# Side-chain recognition between a minibinder and a bacterial phosphohistidine phosphatase

The target was a bacterial phosphohistidine phosphatase.

Target sequence: MSAKELILVRHAKSSWKNMGLDDHDRPLNERGRRNAPEMGEKLKRQGINPDIVFTSTALRAVATAKIICEKLCFPFDQIIHETGMYHADVSEWLGFIGGLDDQWGSVMAFGHNPGLTELVTDVWGLPVANIPTCGVVSLTFSRKVWAEAVLAGPVTASFDYPKNKSAVPKVLA

Starting minibinder sequence: MLRLSSVFRRPARMVRWLLRMMGWRVAEPRREGGYTVLDAVSRRGYRLEVYVSSRDWVYVYPYN

The predicted pose of the binder on its target:
């Protein structure tokens, strides 16, 4: 069993149809509403079972988190809404990780690009050109302290997404 | 010989930056036996001593 697990999710596809809405309030579109439950089922089959779940406050991220957490049987009222996660860049993601309780073994977080893609490429050099909407990077670490885990890098890394035709995630490391 | 926790290849400047972005206080780098040494303390008082070799091998040594 790994000492730490970090499951990073880009929100599902959102709508541009309501041009009067602020970016923060854009809802999922029809494709996003189909893809999110499908990804939730994939994650359930992969045995994803987080101790704690965080989400950006953006409506599209919250909606994605709720749909996926329903499939994982993670209680909605325990999802933490994190204002610093809305369009977080790499430094803000590192600040988030540095604030995690070291007793949490498995953390799932829902956020945005480009920060999510840049986090996994800049910090760990993972071969991901782009995390698509509803894409998931799952990382395991051998260290029991989050900062040590970041410095040491993941011992396993995998990548899954709605259009992945394989029954299993792509192995990144 | 000192027992070290071997990790990942990174320049010392990158290690320092990662630690600082995660909220750790990092002392000025020092030299020890061909290593650059970073002494870091978390907000909760957890201590790390990180050795970075001239070839960027990173060894993390916790002190708790």
């Amino acid at each position: 069993m790994s000492a730490k697990e970090l499951i990073l999710v880009r929100h599902a596809k959102s709508s541009w149809k309501n041009m009067g809405l602020d970016d923060h309030d854009r809802p999922l579109n029809e494709r996003g509403r189909r893809n999110a439950p499908e990804m939730g089922e994939k994650l359930k089959r992969q045995g994803i079972n987080p101790d704690i779940v965080f989400t950006s406050t953006a409506l599209r991220a919250v909606a994605t988190a709720k749909i996926i957490c329903e499939k994982l049987c993670f209680p909605f009222d325990q999802i933490i809404h994190e204002t610093g996660m809305y369009h977080a860049d790499v430094s803000e993601w590192l600040g988030f990780i540095g604030g995690l309780d070291d007793q949490w073994g498995s953390v799932m977080a829902f956020g945005h690009n480009p920060g999510l893609t840049e986090l996994v490429t800049d910090v760990w050099g993972l071969p991901v050109a782009n995390i698509p909407t509803c894409g998931v990077v799952s990382l395991t670490f051998s260290r029991k302290v989050w900062a040590e885990a970041v410095l040491a890098g993941p011992v396993t890394a995998s990548f899954d997404y709605p259009k992945n035709k394989s029954a299993v995630p792509k192995v990144l490391a | 010989m000192l027992r070290l926790s071997s990790v990942f290849r990174r320049p010392a400047r990158m290690v320092r930056w990662l630690l600082r972005m995660m909220g750790w206080r990092v002392a000025e780098p020092r030299r020890e036996g061909g290593y650059t040494v970073l002494d870091a303390v978390s907000r909760r008082g957890y201590r790390l001593e990180v050795y970075v070799s001239s070839r960027d091998w990173v060894y993390v040594y916790p002190y708790n």

All structures and binding effects described here were inferred by computation rather than measured.

## 1. L48->H

The binder mutation L48->H ranked far worse than the starting design. In strand 4, the leucine had rested against target E148, whereas the histidine variant could not be placed reliably on the target. A polar ring may have been a poor partner for the nonpolar stem of that glutamate.

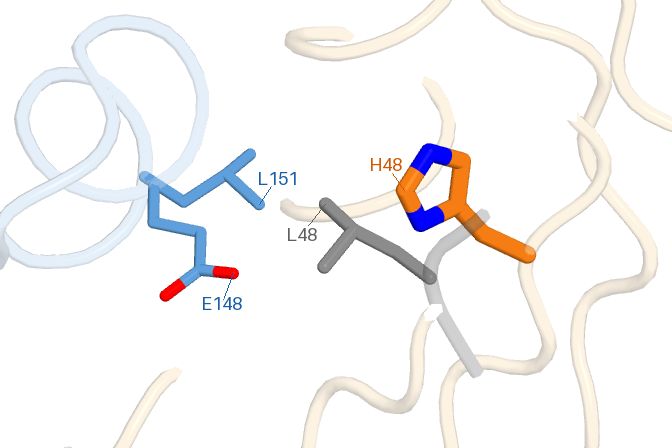
L48->H near target E148 and L151, with the old side chain in gray, the new one in orange and target residues in blue. Only one of the repeated predictions is pictured each time, with dashes for its possible hydrogen bonds; the discussion ignores those that don't recur across predictions.

## 2. M21->Q and M22->L

Together, M21->Q and M22->L in helix 1 scored far below the start. Binder M21 had touched target S91 and L94 and made a backbone hydrogen bond with G95, while binder M22 had reached target L94, G98, A147 and V150. No dependable complex was predicted. Either the added polarity at 21 or the branching at 22 could have spoiled the fit.

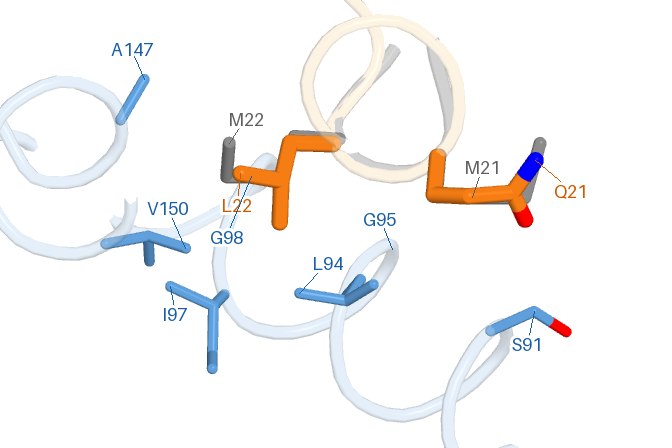
M21->Q and M22->L laid onto the earlier pose, near target S91, L94, G95, G98, A147 and V150.

## 3. L19->Y and Y46->Q

The variant carrying L19->Y and Y46->Q ranked far worse than the start. Binder L19, in helix 1, had lain against target L151, and binder Y46, in strand 4, had touched target V145 and hydrogen-bonded to E148. The binding mode became uncertain, perhaps through crowding at 19 or loss of the ring at 46.

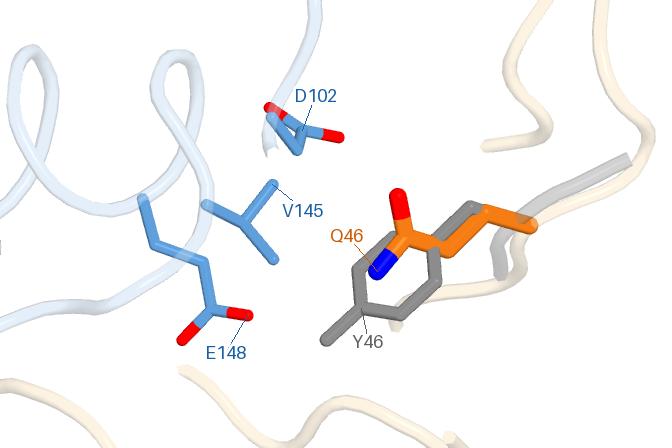
Y46->Q laid onto the earlier pose, near target D102, V145 and E148.

## 4. R10->L

On its own, R10->L scored far below the start. From a binder loop, the arginine had donated hydrogen bonds to the backbone of target V123 and L151. A leucine side chain has no donors for carbonyl oxygens, which probably explains why no convincing complex emerged.

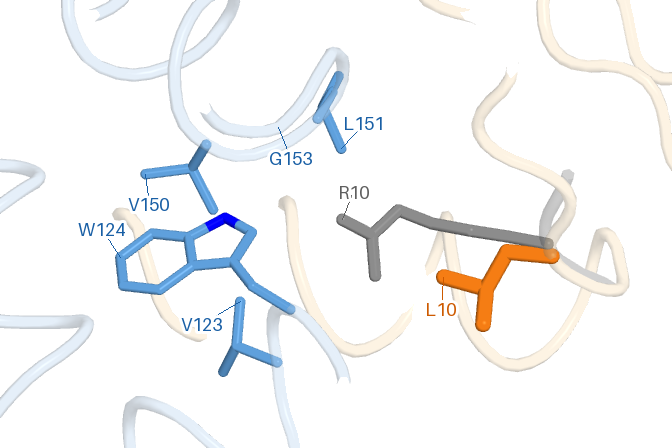
R10->L laid onto the earlier pose, near target V123, W124, V150 and L151.

## 5. S6->E and R10->F

Combining S6->E with R10->F gave a variant that ranked far worse than the start. Binder S6, in strand 1, had made no lasting target contact. Phenylalanine at 10 offered bulk but could not replace the hydrogen bonds to the target backbone. That loss was the likelier reason for the unresolved binding mode, although the mutations were not separated.

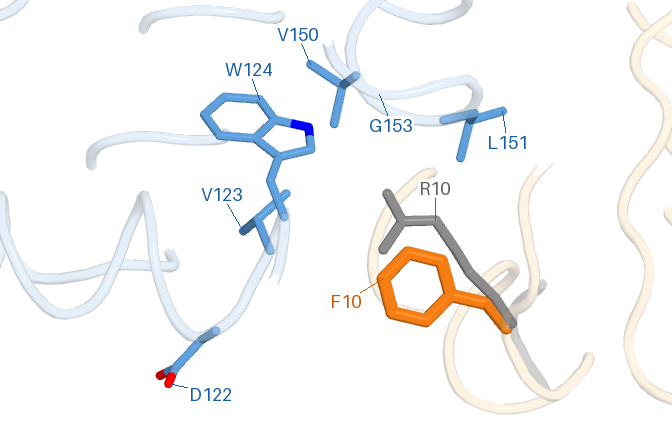
R10->F laid onto the earlier pose, near target D122, V123, W124 and L151.

## 6. R10->D and V15->I

With R10->D and V15->I, the binder scored far below the start and had no reliable placement. Aspartate is short and negative, and thus ill suited to the target carbonyls that arginine had reached. Binder V15, in helix 1, had only grazed target L151, and the effect of enlarging it remained unknown.

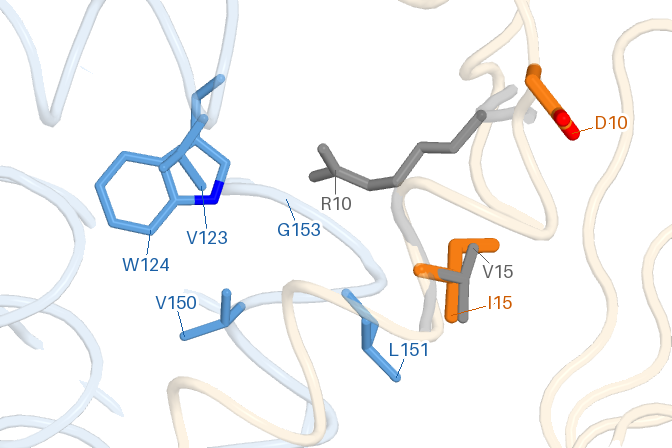
R10->D and V15->I laid onto the earlier pose, near target V123, V150 and L151.

## 7. L18->S and Y46->W

The pair L18->S and Y46->W ranked far worse than the start. In helix 1, binder L18 had nestled among target L94, V123 and L151, a hydrophobic patch that a small, polar serine would cover poorly. Tryptophan at 46 also removed the tyrosine hydroxyl near target E148. The predicted complex was too uncertain to show which mattered more.

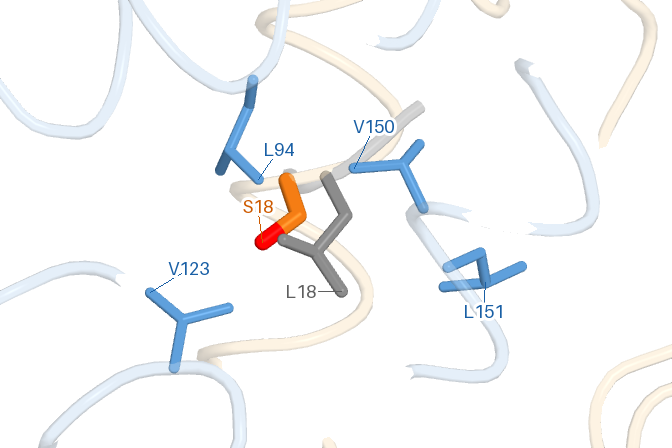
L18->S near target L94, V123, V150 and L151.

## 8. F8->R and W17->H

Introducing F8->R and W17->H left the binder scoring below the start. Binder F8, in strand 1, had covered target A152, and binder W17, in helix 1, had leaned on target S91 and L94. Neither replacement held a steady contact, suggesting that one or both sites benefited from a large hydrophobic ring.

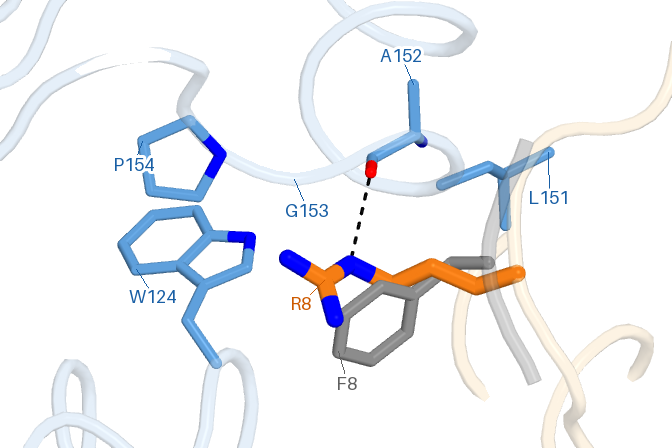
F8->R near target W124, L151, A152 and P154.

## 9. M21->H

M21->H ranked worse than the start. Histidine kept the contacts with target S91 and L94 and the backbone hydrogen bond with G95, and binder S6 even gained a contact with target A152. The contacts alone did not explain the decline.

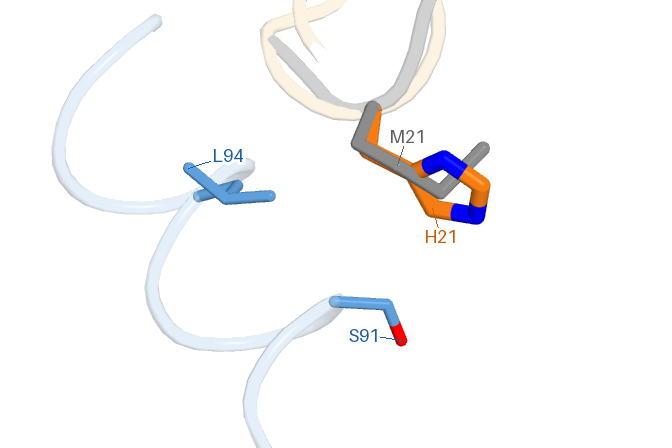
M21->H near target S91 and L94.

## 10. L19->F

The L19->F variant scored about level with the start, which remained the best design so far. Phenylalanine met target L151 as leucine had, while binder R10 gained packing against that residue and binder V60 lost it. Position 19 apparently tolerated a larger nonpolar group without profiting from it.

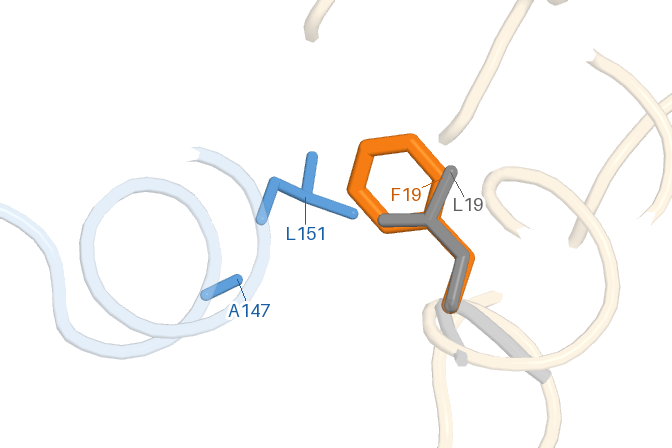
L19->F near target A147 and L151.

## 11. S6->E and M21->Y

Paired, S6->E and M21->Y scored below the start. Binder E6 found no steady partner, and Y21 preserved the contacts with target S91, L94 and G95. Binder F8 picked up target W124, but binder W17 lost target L94. As with histidine, a rigid ring at 21 may have fitted less well than flexible methionine, though the glutamate could also have contributed.

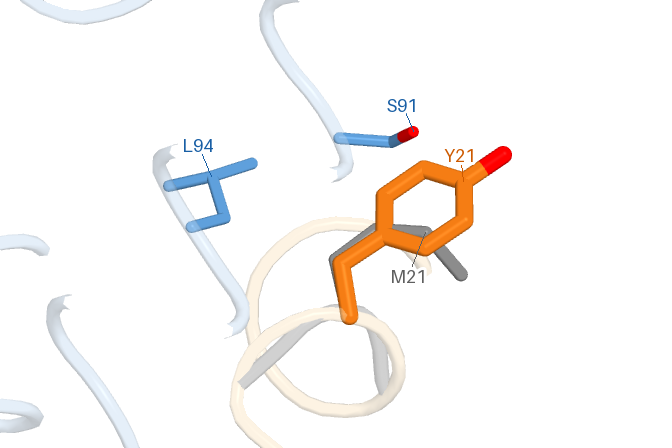
M21->Y near target S91 and L94.

## 12. V58->A

V58->A ranked far better than the start and became the best design so far. Neither valine nor alanine at this strand 5 position made steady contact with the target. Elsewhere, binder S5 gained a backbone hydrogen bond to target R143 and a hydrogen bond to E148, and target L151 gained binder V15 as a partner while losing binder V60. The smaller side chain may have let the binder's strands and helix settle differently against the target.

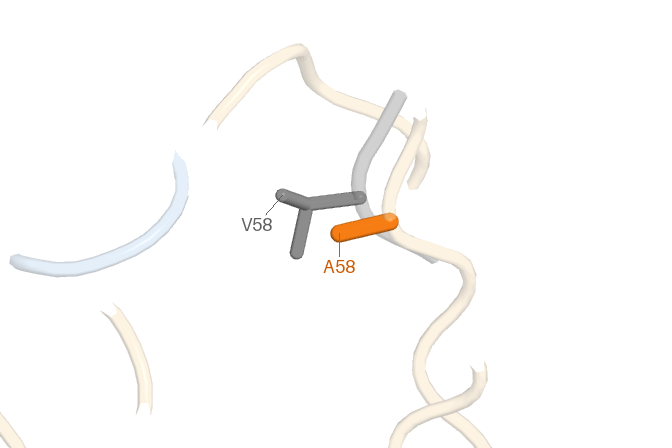
V58->A, with no target residue close enough to be drawn.

## 13. L18->V

Added to the A58 design, L18->V scored far below it. Leucine had spanned target L94, V123 and L151, but valine reached only L151. Binder W17 shifted from target L94 to V123, and binder M22 gained target L151. Binder V15 lost its hold on that leucine, and binder M21 lost its hydrogen bond with target G95. A short, beta-branched residue seemed to alter the seating of the whole helix.

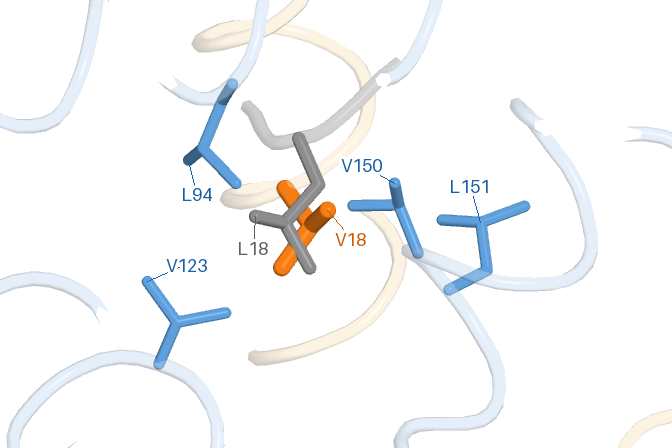
L18->V near target L94, V123, V150 and L151.

## 14. S6->D and R10->L

Against the best design so far, S6->D with R10->L ranked far worse. Binder S6 had only brushed target R143 and E148, whereas binder R10 had hydrogen-bonded to the backbone of target V123, V150 and L151 and lain along L151. No trustworthy complex was predicted, echoing the result for R10->L alone.

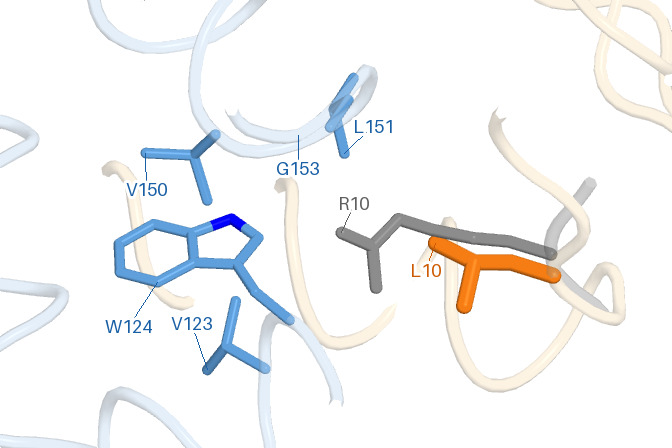
R10->L laid onto the earlier pose, near target V123, V150, L151 and G153.

## 15. R10->I

The single mutation R10->I scored far below the A58 design and left the binding mode unresolved. Isoleucine could in principle offer nonpolar surface to target L151, but no side-chain hydrogen bonds. Arginine's value therefore appeared to lie in its reach and polar tip.

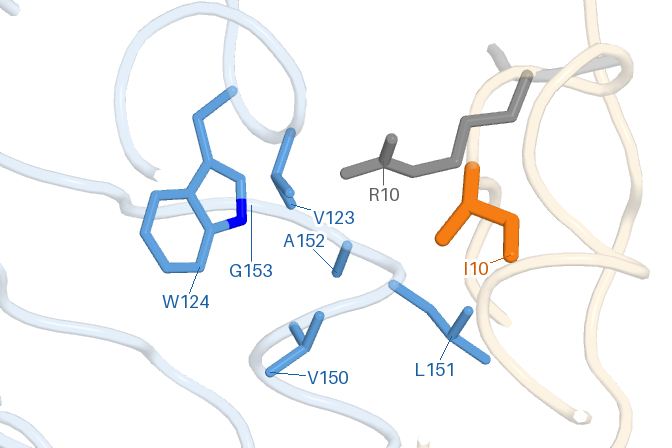
R10->I laid onto the earlier pose, near target V123, V150, L151 and A152.

## 16. L18->M and P62->A

A variant with L18->M and P62->A ranked about the same as the A58 design and was not carried forward. Methionine kept target L151 and exchanged L94 and V123 for V150. Binder W17 gained target S91, and binder M22 gained target L151. In strand 5, alanine skimmed target E148 just as proline had. Set beside the valine result, this suggested that position 18 needed nonpolar reach more than an exact set of partners.

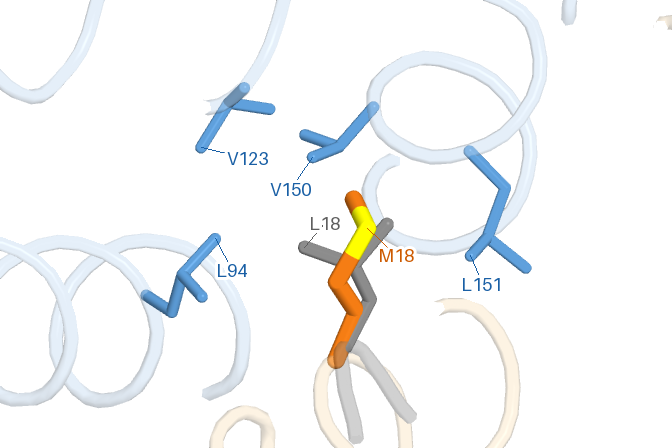
L18->M near target L94, V123, V150 and L151.

## 17. S6->D and M22->D

S6->D together with M22->D scored far below the best design so far, and the binder could not be positioned with confidence. Binder M22 had sat among target L94, G98, A147 and V150. Burying a carboxylate there would probably be costly, although the aspartate at binder position 6 might also have repelled target E148.

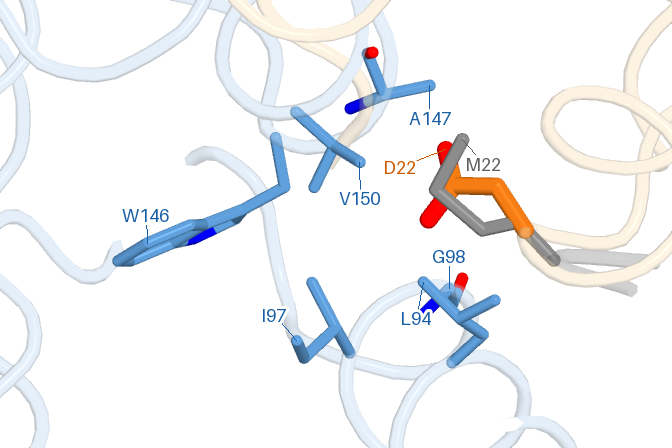
M22->D laid onto the earlier pose, near target L94, G98, A147 and V150.

## 18. E49->R and Y63->L

With E49->R and Y63->L, the binder scored above the A58 design, and both mutations were kept. Neither position 49, in strand 4, nor position 63, in a loop, had a steady target contact before or after. The contacts offered no explanation, though a shift in net charge or in the binder's own fold was possible.

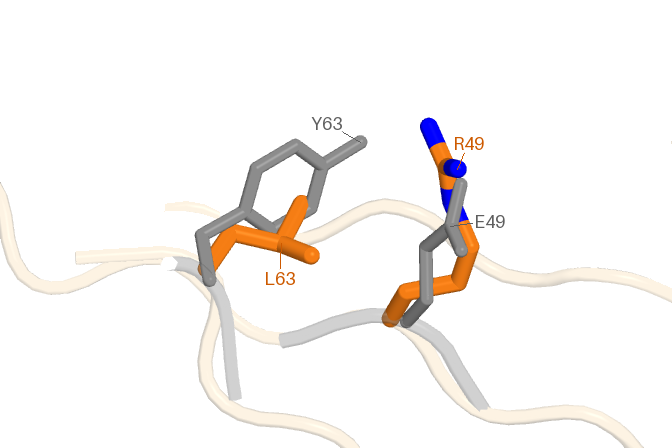
E49->R and Y63->L, with no target residue close enough to be drawn.

## 19. F8->N and R10->L

The combination of F8->N and R10->L ranked far worse than the new best design and yielded no reliable complex. Binder F8 had covered target L151 and A152, and binder R10 had bonded to the backbone of target V123, V150 and L151. Since R10->L had been so damaging alone, any added cost of asparagine could not be judged.

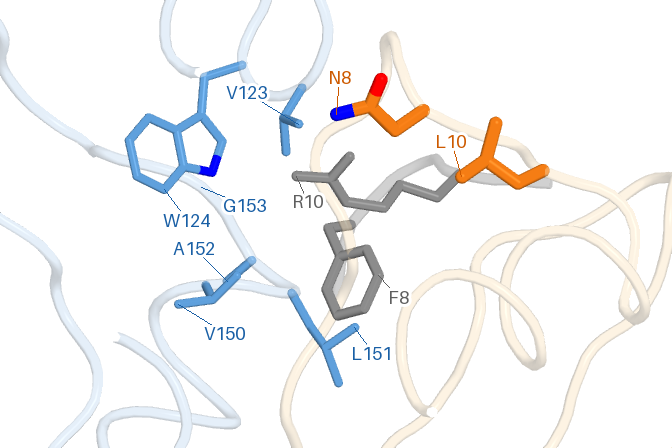
F8->N and R10->L near target V123, V150, L151 and A152.

## The best design and what the target favored

The best design overall was variant 18, which carried E49->R, V58->A and Y63->L. It ranked far better than the start, and its interface was predicted with confidence.

Final sequence: MLRLSSVFRRPARMVRWLLRMMGWRVAEPRREGGYTVLDAVSRRGYRLRVYVSSRDWAYVYPLN

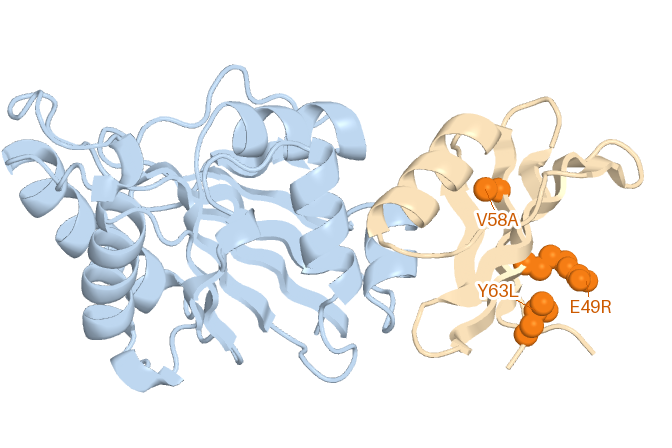
The final complex, with the target in pale blue, the binder in pale orange and the side chains changed by E49->R, V58->A and Y63->L as orange spheres.

The predictions favored a hydrophobic helix face laid across target L94, V123, A147, V150 and L151. On the binder, that meant leucine or perhaps methionine at 18, leucine or phenylalanine at 19, and methionines at 21 and 22. Around this core, binder F8, W17 and W24 supplied aromatic surface, V15 touched target L151, and binder L48 rested against target E148.

They also favored polar anchors, above all an arginine at binder position 10 bonded to the backbone of target V123, V150 and L151. In the final model, binder S5 and S6 added hydrogen bonds to target R143 and E148. The gains came from binder positions without steady target contact: alanine at 58, and arginine at 49 together with leucine at 63.

For predicted binding, the changes to avoid were replacing binder R10, shortening L18, or placing histidine at 48 or a ring at 21. Polar replacements at 8 and 17 and leucine or aspartate at 22 also looked unfavorable, although each was tested only alongside another mutation.